# Mutating a nanobody against a DUF86 domain-containing protein

The surface this nanobody covered was a mostly helical face of a bacterial DUF86 domain-containing protein, with a short loop linking its helical stretches. Aspartates and glutamates lay across it, mixed with polar, basic and a few hydrophobic side chains. Every structure and binding effect described here was computed, not measured.

Target sequence: MSISERYRQILERIDQESDHLYEILPESTNKALRLVDIATEELQDLVDSVGEIPQFQLEAKLSPVLLDAHGYLDRARVMLEKDGHQRAVDIIWELEQGIYRLLNDL

Starting nanobody: QVQLQESGGGSVQAGGSLTLSCAASGYGVGRYTIGWFRQAPGKENEGVAAIFLSDGTTTYADSVKGRFTISRDNAKDTVYLRMNSLKPEDTAIYYCASSRRFRLSSDVYLYWGQGTQVTVSS

Modelled complex:
């Protein structure tokens, strides 16, 4: 699977899980879930051009975007953990691992 | 990134009308909601109206139903809030904001304009 396809899969997965999190979590968690939406926005900004990035530029172009998205997810996870939402914590952790795996393959 | 700029604020007598505009730029691909919010002195920020840009679905706060109408132009780069039958309690700073979520809760909105003042005198 290409780097660009893996990038698009990560975005799709985060978008699907954020919909799910909004369904299962109370409105008191909206500030944490907004951080998940920001991560989606950061990844979305590059999605249309990611297939055009030459191989020798992939790390330089993708790493900052992926690291920013990871950071927003991690902040959301920490907030949700403090409030005891363990199922949500586990979901976000898996999303973070997906980003980390792509970063490692750049 | 999405950038939002409000315009059209001003002073009007009770019973009058104003139309606010929200110029939006920097939209990526995706589904977005534009919402109007207001904050009166000493009060919490409250949602007024929202429009889901992909299909034009709208929602309104109970306090403005029947008086306010949210709409968009065909290019989807400007969202309007037409405010009729204005009351002194409508006096506030009005903000437009964007979200990926079709809701009136301000805490799910990611990008915010700088605000425009609406003053309704009795």
């Amino acid at each position: 699977m290409s780097i660009s396809e893996r990038y698009r899969q990560i975005l799709e997965r985060i978008d699907q899980e954020s919909d799910h999190l909004y369904e299962i979590l109370p409105e008191s968690t909206n500030k944490a879930l907004r951080l998940v939406d920001i991560a989606t926005e950061e990844l979305q900004d590059l999605v249309d051009s990611v297939g055009e990035i030459p191989q020798f530029q992939l790390e330089a172009k993708l790493s900052p975007v992926l690291l920013d998205a990871h950071g927003y997810l991690d902040r959301a996870r920490v907030m949700l953990e403090k409030d005891g939402h363990q199922r949500a914590v586990d979901i976000i952790w898996e999303l973070e691992q997906g980003i980390y795996r792509l970063l490692n393959d750049l | 990134q999405v950038q939002l700029q409000e315009s059209g604020g001003g002073s009007v007598q009770a019973g009058g009308s104003l139309t606010l505009s929200c110029a939006a730029s920097g939209y990526g691909v995706g589904r977005y909601t534009i919402g109007w919010f207001r904050q009166a002195p000493g009060k919490e920020n409250e949602g007024v109206a929202a429009i889901f840009l992909s299909d034009g679905t709208t929602t309104y706060a109970d306090s403005v139903k029947g008086r306010f109408t949210i709409s968009r132009d065909n290019a989807k780069d400007t969202v309007y809030l037409r405010m009729n039958s204005l009351k002194p309690e409508d006096t506030a700073i009005y903000y437009c904001a964007s979200s990926r979520r079709f809701r009136l809760s301000s805490d799910v909105y990611l990008y915010w304009g700088q605000g425009t003042q609406v003053t309704v005198s009795s």

Residues are numbered sequentially along each chain, not by an antibody scheme. All mutations were in the binder, and each variant was built on and compared with the current lead, the best design up to that point.

At the outset, the binder's CDR3 loop supplied most of the contacts. Its Arg100 formed salt bridges with target Asp15 and Glu41, while its Arg101 paired with target Asp19 and Asp37.

## Leu110Phe

Leu110, in CDR3, rested against target Arg34, Asp37, Ile38 and Glu41. Put simply, phenylalanine here was predicted to make the binder stick less tightly. The variant could not be placed on the target with confidence. A rigid aromatic ring may have fitted this stretch of helix less well than the smaller leucine.

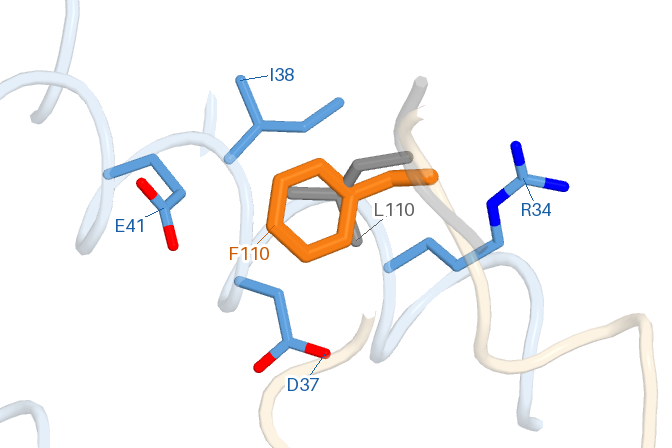
Leu110Phe beside target Arg34, Asp37, Ile38 and Glu41, with the old side chain in gray, the new one in orange and target residues in blue. Throughout, dashed lines are the polar contacts of just the one model drawn; only those that persist from model to model count as bonds in the text.

## Phe102Leu

Phe102 sat in CDR3 without any lasting contact with the target. Checked in silico, leucine looked like an upgrade, and this variant became the current lead. Leu102 did not engage the target either, so the contacts offered no explanation.

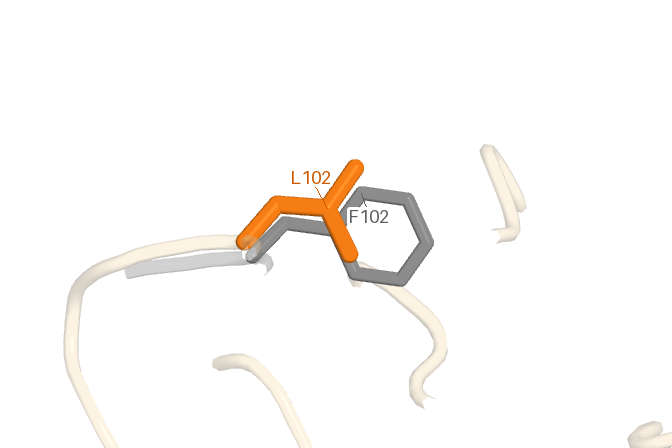
Phe102Leu, with no target residue near enough to be drawn.

## Val29Leu/Ser106Ala

Neither Val29 in CDR1 nor Ser106 in CDR3 touched the target consistently. Predicted affinity after the two mutations stood above that of the current lead, and both were carried forward.

The new side chains also stayed off the target, but other contacts shifted. Binder Arg31 settled against target Gln44, and binder Asp107 against target Lys31. Binder Ser105 gained a hydrogen bond to target Asn30 as Asp107 lost its own, and binder Arg100 left target Thr40. The loops may have seated differently, though neither mutation could be credited alone.

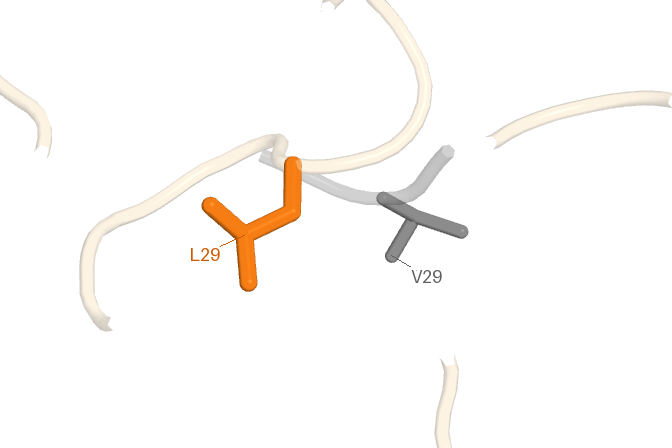
Val29Leu, with the old binder laid onto the new pose and no target residue close enough to draw.

## Tyr27Pro/Leu102Gly

Tyr27 in CDR1 and Leu102 in CDR3 both lacked stable contact with the target. The computed verdict on this pair was improved binding, making it the current lead.

Pro27 and Gly102 made no steady contacts themselves. However, binder Arg100 returned to target Thr40, and binder Arg101 exchanged its salt bridge with target Asp37 for one with Asp15, also hydrogen bonding to that residue's backbone. Proline restricts a backbone and glycine frees it, so either might have adjusted how the loops presented their side chains.

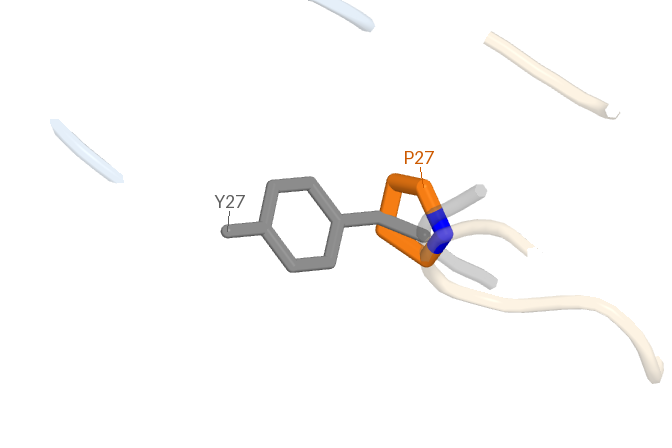
Tyr27Pro, with no target residue within drawing range.

## Arg103Thr/Tyr111Lys

In CDR3, Arg103 hydrogen bonded to the backbone of target Tyr22, Leu25 and Pro26 and to Asn30, while lying against Tyr22 and Glu27. Tyr111 leaned on target Glu41 and hydrogen bonded to it. Together, the mutations were predicted to make the binder stick far less tightly.

No reliable pose emerged. Threonine lacks arginine's reach and its spread of hydrogen bond donors, and lysine lacks tyrosine's flat ring. Either loss could have been responsible.

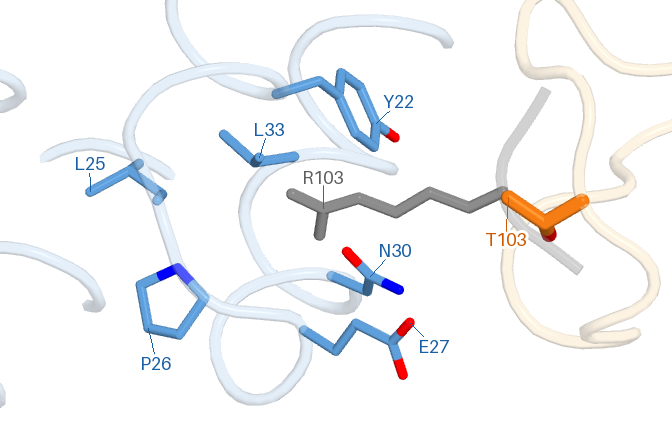
Arg103Thr near target Tyr22, Leu25, Pro26, Glu27, Asn30 and Leu33.

## Leu110Arg

In the current lead, Leu110 lay against target Arg34, Asp37 and Glu41. Modelled with arginine there, the binder looked like a major downgrade, and its position on the target became uncertain. Despite the nearby acids, this spot probably suited a compact hydrophobic group resting on the carbon portions of charged side chains. Target Arg34 may also have repelled the added charge.

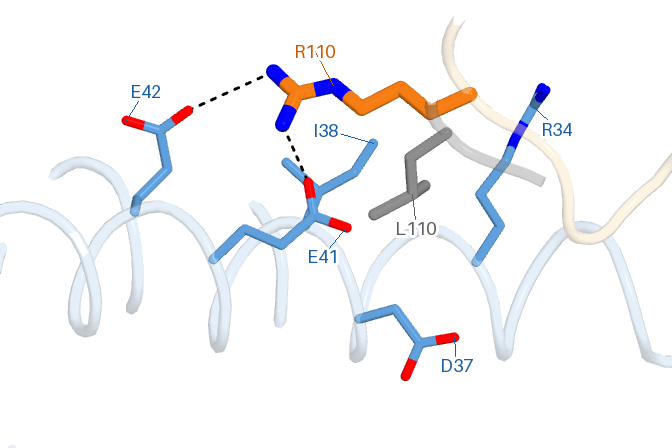
Leu110Arg among target Arg34, Asp37, Ile38, Glu41 and Glu42.

## Arg100Lys/Ser105Asp

Arg100 bridged target Asp15 and Glu41 and packed against Thr40 and Glu41, while Ser105, further along CDR3, hydrogen bonded to target Asn30. Expected affinity after these mutations fell far below that of the current lead, with no dependable pose.

Lysine keeps the charge but may not span two carboxylates as arginine's broad tip can. Aspartate also brought negative charge toward an acidic surface. The two effects could not be separated.

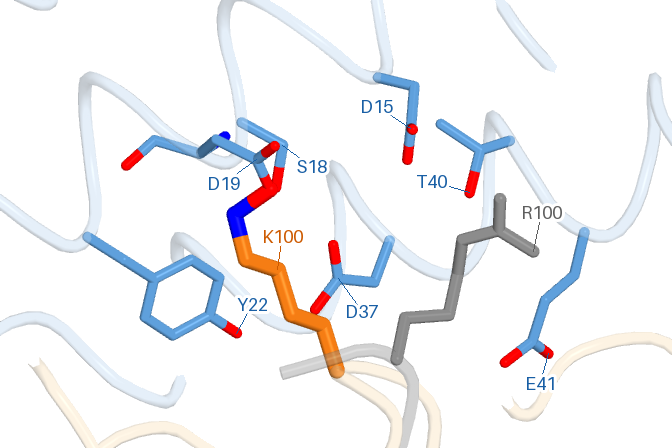
Arg100Lys with target Asp15, Ser18, Asp19, Tyr22, Asp37, Thr40 and Glu41.

## Ser105Lys

This variant changed only Ser105, the hydrogen bond partner of target Asn30. The predicted verdict was sharply reduced binding, and no convincing complex formed. Although target Glu27 was nearby, a long, charged side chain apparently could not stand in for a small hydroxyl held close to the surface.

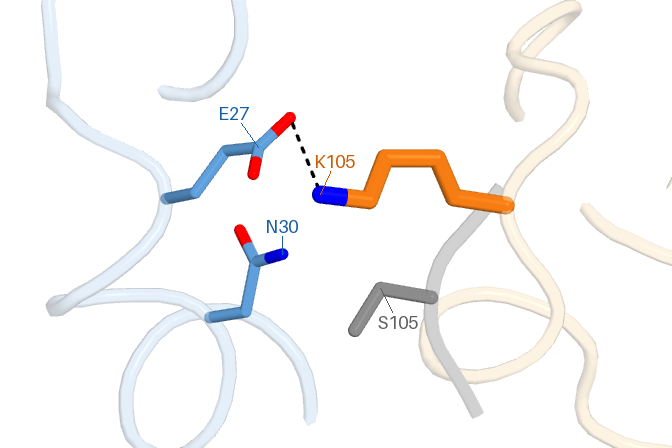
Ser105Lys next to target Glu27 and Asn30.

## Ser105Asn/Leu110Trp

These mutations enlarged both Ser105, at target Asn30, and Leu110, over target Arg34, Asp37 and Glu41. In short, the binder was expected to hold on much more weakly, and it found no well-defined pose. Crowding at either site was plausible, and would agree with the earlier single mutations at both.

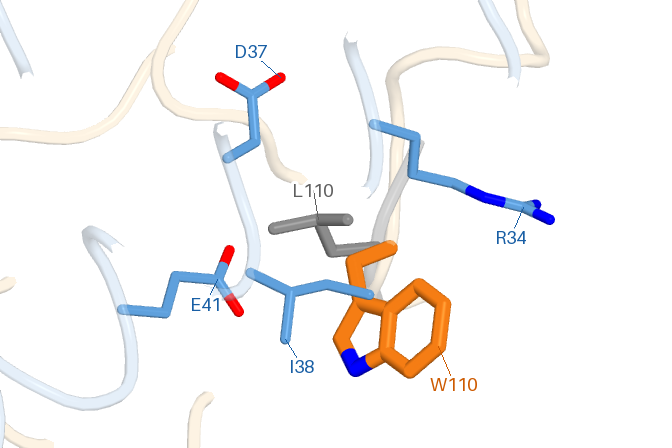
Leu110Trp beside target Arg34, Asp37, Ile38 and Glu41.

## Arg103Ile/Leu110Arg

Arg103 reached the target backbone around Tyr22, Leu25 and Pro26, and Leu110 covered target Arg34, Asp37 and Glu41. In the computed comparison, replacing both looked like a steep downgrade.

Ile103 kept only the packing against target Tyr22. Arg110 touched target Ile38 and formed salt bridges with Glu41 and Glu42, but binder Tyr32 and Arg100 lost their polar bonds to Glu41. Binder Arg101 regained target Asp37 and released the Asp15 backbone. The new salt bridges seemed to come at the expense of an existing network.

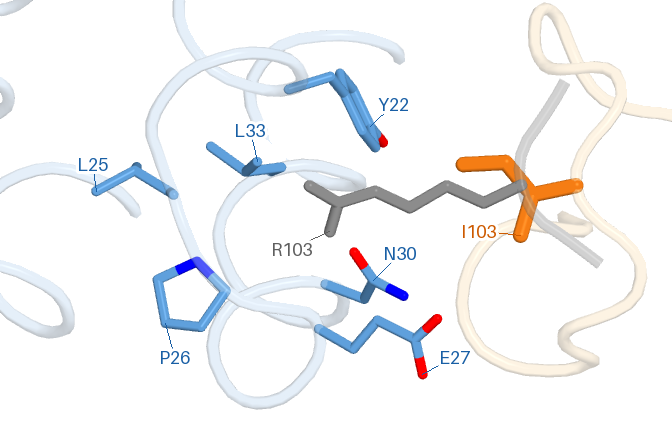
Arg103Ile near target Tyr22, Leu25, Pro26, Glu27, Asn30 and Leu33.

## Tyr32Leu/Tyr109Ile

Tyr32 in CDR1 packed against target Glu41 and hydrogen bonded to it, while Tyr109 in CDR3 used its backbone to bond to target Arg34. Modelled affinity for this variant stood below that of the current lead.

Ile109 kept the backbone bond, but Leu32 only grazed Glu41, and binder Leu110 shifted from target Arg34 to Ile38. Losing Tyr32's hydroxyl and ring was the likelier cause, though it was not tested alone.

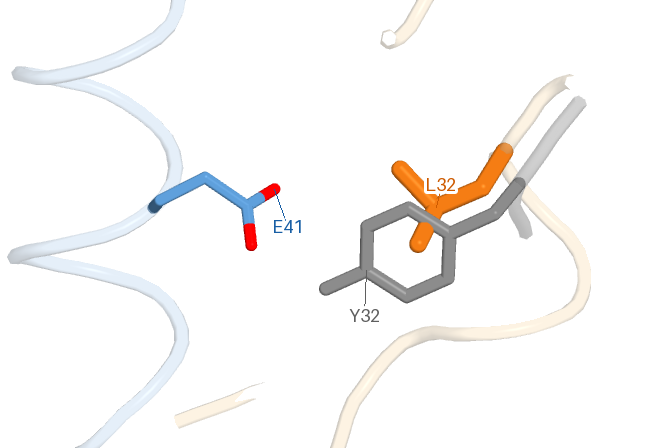
Tyr32Leu with target Glu41.

## Tyr32Ala/Tyr111Asn

Tyr32 and Tyr111 each offered target Glu41 a hydrogen bond and a packing surface. The computed verdict on replacing them was greatly reduced binding, with no trustworthy pose. Alanine has no side-chain donor and asparagine is much shorter than tyrosine, so the glutamate probably lost much of its enclosure.

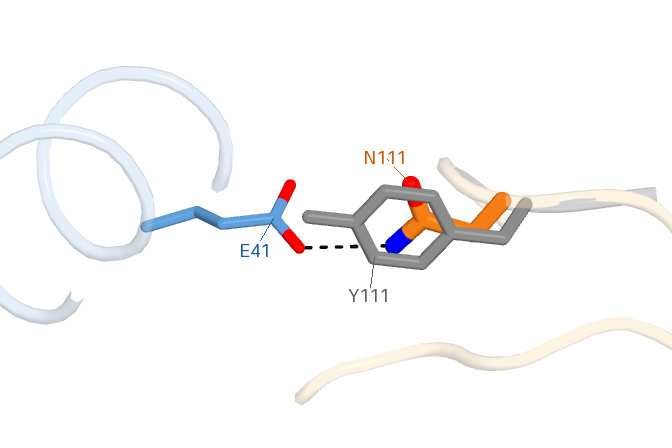
Tyr111Asn with target Glu41.

## Arg31Leu/Ser105Val

Arg31 in CDR1 lay against target Gln44 and hydrogen bonded to it, and Ser105 bonded to target Asn30. Simply put, the pair was predicted to loosen the binder's grip considerably. The binding mode was left unresolved. Both replacements were hydrophobic and unable to make those side-chain hydrogen bonds, so either could have contributed.

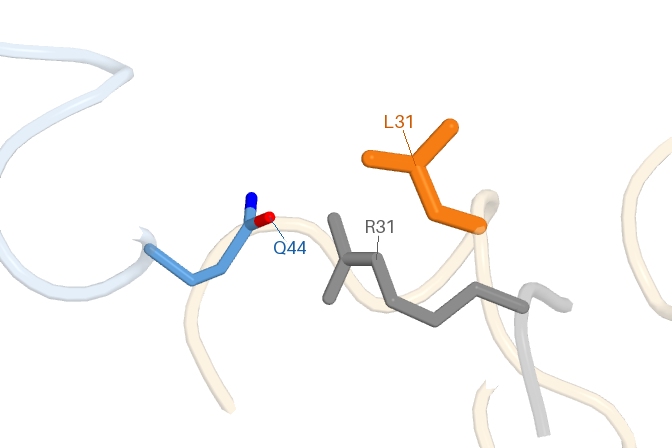
Arg31Leu with target Gln44.

## Arg31His

Here Arg31 alone was changed, at its hydrogen bond and packing contact with target Gln44. Checked computationally, histidine looked like a large downgrade. His31 scarcely reached Gln44, and binder Tyr109 lost its backbone bond to target Arg34. The shorter, mostly neutral ring probably could not bridge the gap, and the effect appeared to spread to CDR3.

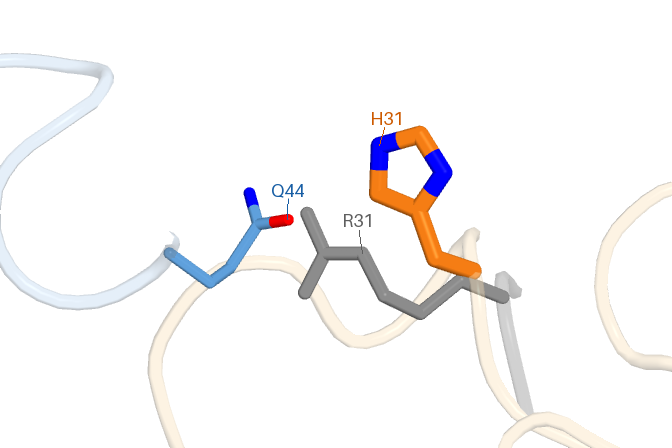
Arg31His with target Gln44.

## Arg31Lys/Leu110Phe

Arg31 engaged target Gln44, while Leu110 sat on target Arg34, Asp37 and Glu41. With both mutated, predicted affinity stood well below that of the current lead, and no pose was assured. Leu110Phe had already fared poorly in the starting design, so this variant could not show whether lysine was an adequate substitute at position 31.

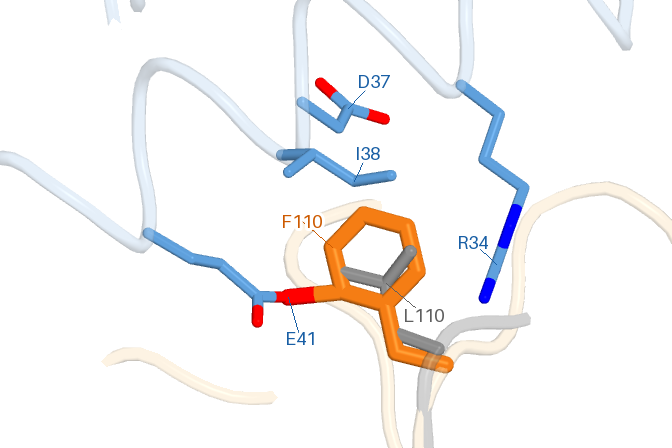
Leu110Phe beside target Arg34, Asp37, Ile38 and Glu41.

## Arg103His/Val108Leu

Arg103 bonded to the target's loop backbone and to Asn30, and Val108, also in CDR3, nestled against target Tyr22 and Asn30. The modelled verdict was much weaker binding, without a settled pose. Histidine may have been too short for arginine's hydrogen bonds, or leucine too large for valine's space.

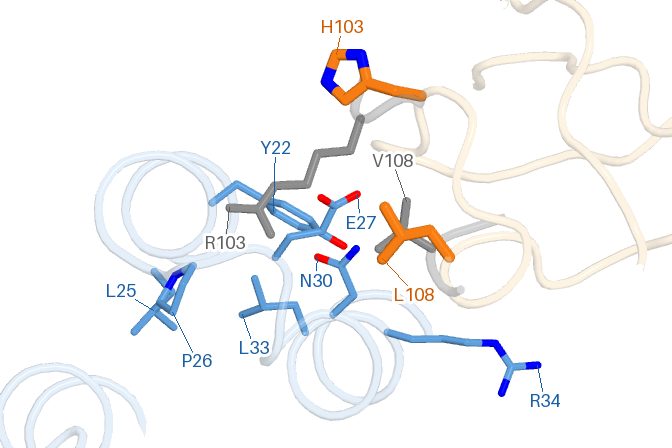
Arg103His/Val108Leu with target Tyr22, Leu25, Pro26, Glu27, Asn30, Leu33 and Arg34.

## Arg103Ser/Asp107Ser

Arg103 held the target around Tyr22 and the adjoining loop, while Asp107 in CDR3 rested on target Asn30 and Lys31. Serine at both positions was predicted to make the binder stick far less tightly.

Ser103 had no lasting contact, and Ser107 merely brushed target Asn30 and Arg34. Binder Arg101 swung from target Asp15 to Asp37, and binder Arg100 stopped packing on target Glu41. Shortening these side chains seemed to unsettle the rest of CDR3.

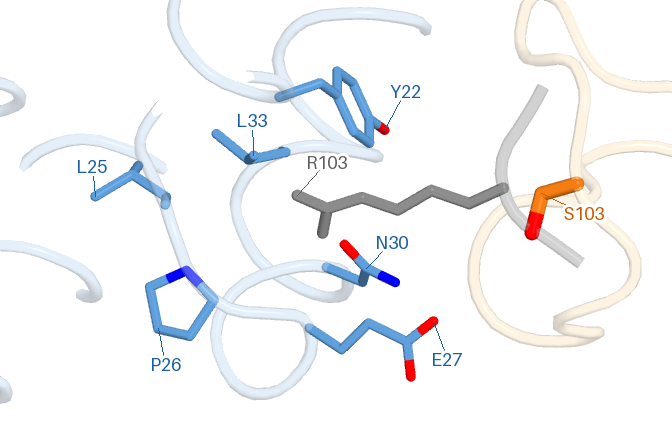
Arg103Ser near target Tyr22, Leu25, Pro26, Glu27, Asn30 and Leu33.

## The resulting design

The best design was the lead established by Tyr27Pro/Leu102Gly. Relative to the start it carried Tyr27Pro, Val29Leu, Phe102Gly and Ser106Ala, and it was predicted to bind far better, through a confidently modelled interface.

Final nanobody: QVQLQESGGGSVQAGGSLTLSCAASGPGLGRYTIGWFRQAPGKENEGVAAIFLSDGTTTYADSVKGRFTISRDNAKDTVYLRMNSLKPEDTAIYYCASSRRGRLSADVYLYWGQGTQVTVSS

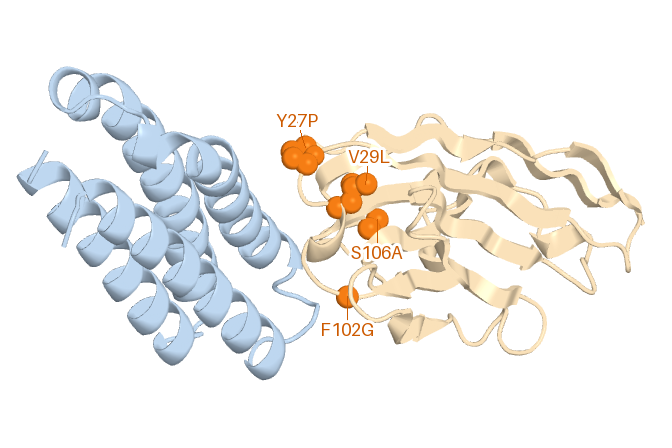
The whole final complex, with the target in pale blue, the binder in pale orange and side chains that differ from the start as orange spheres.

## What this target wants from a binder

The predictions favored long hydrogen bond donors over the acidic face. Binder Arg100 spanned target Asp15 and Glu41, and binder Arg103 reached the backbone of target Tyr22, Leu25 and Pro26. Binder Tyr32 and Tyr111 both held target Glu41. Every variant replacing one of these fared worse, although always with a second mutation present. Binder Arg101, at target Asp15, Ser18, Asp19 and Tyr22, and the framework's Gln1, bonded to target Asp45, were never varied.

Single mutations gave the clearest preferences: a long donor like arginine at binder position 31 for target Gln44, a small hydroxyl at 105 for target Asn30, and a medium-sized aliphatic side chain at 110 over target Arg34, Asp37 and Glu41. The predictions argued against shortening the contacting arginines, enlarging positions 105 or 110, and adding positive charge simply because acids lay nearby.

All the predicted gains came from loop positions with no steady target contact. The favored approach was therefore to keep the contacting side chains and vary the residues around them.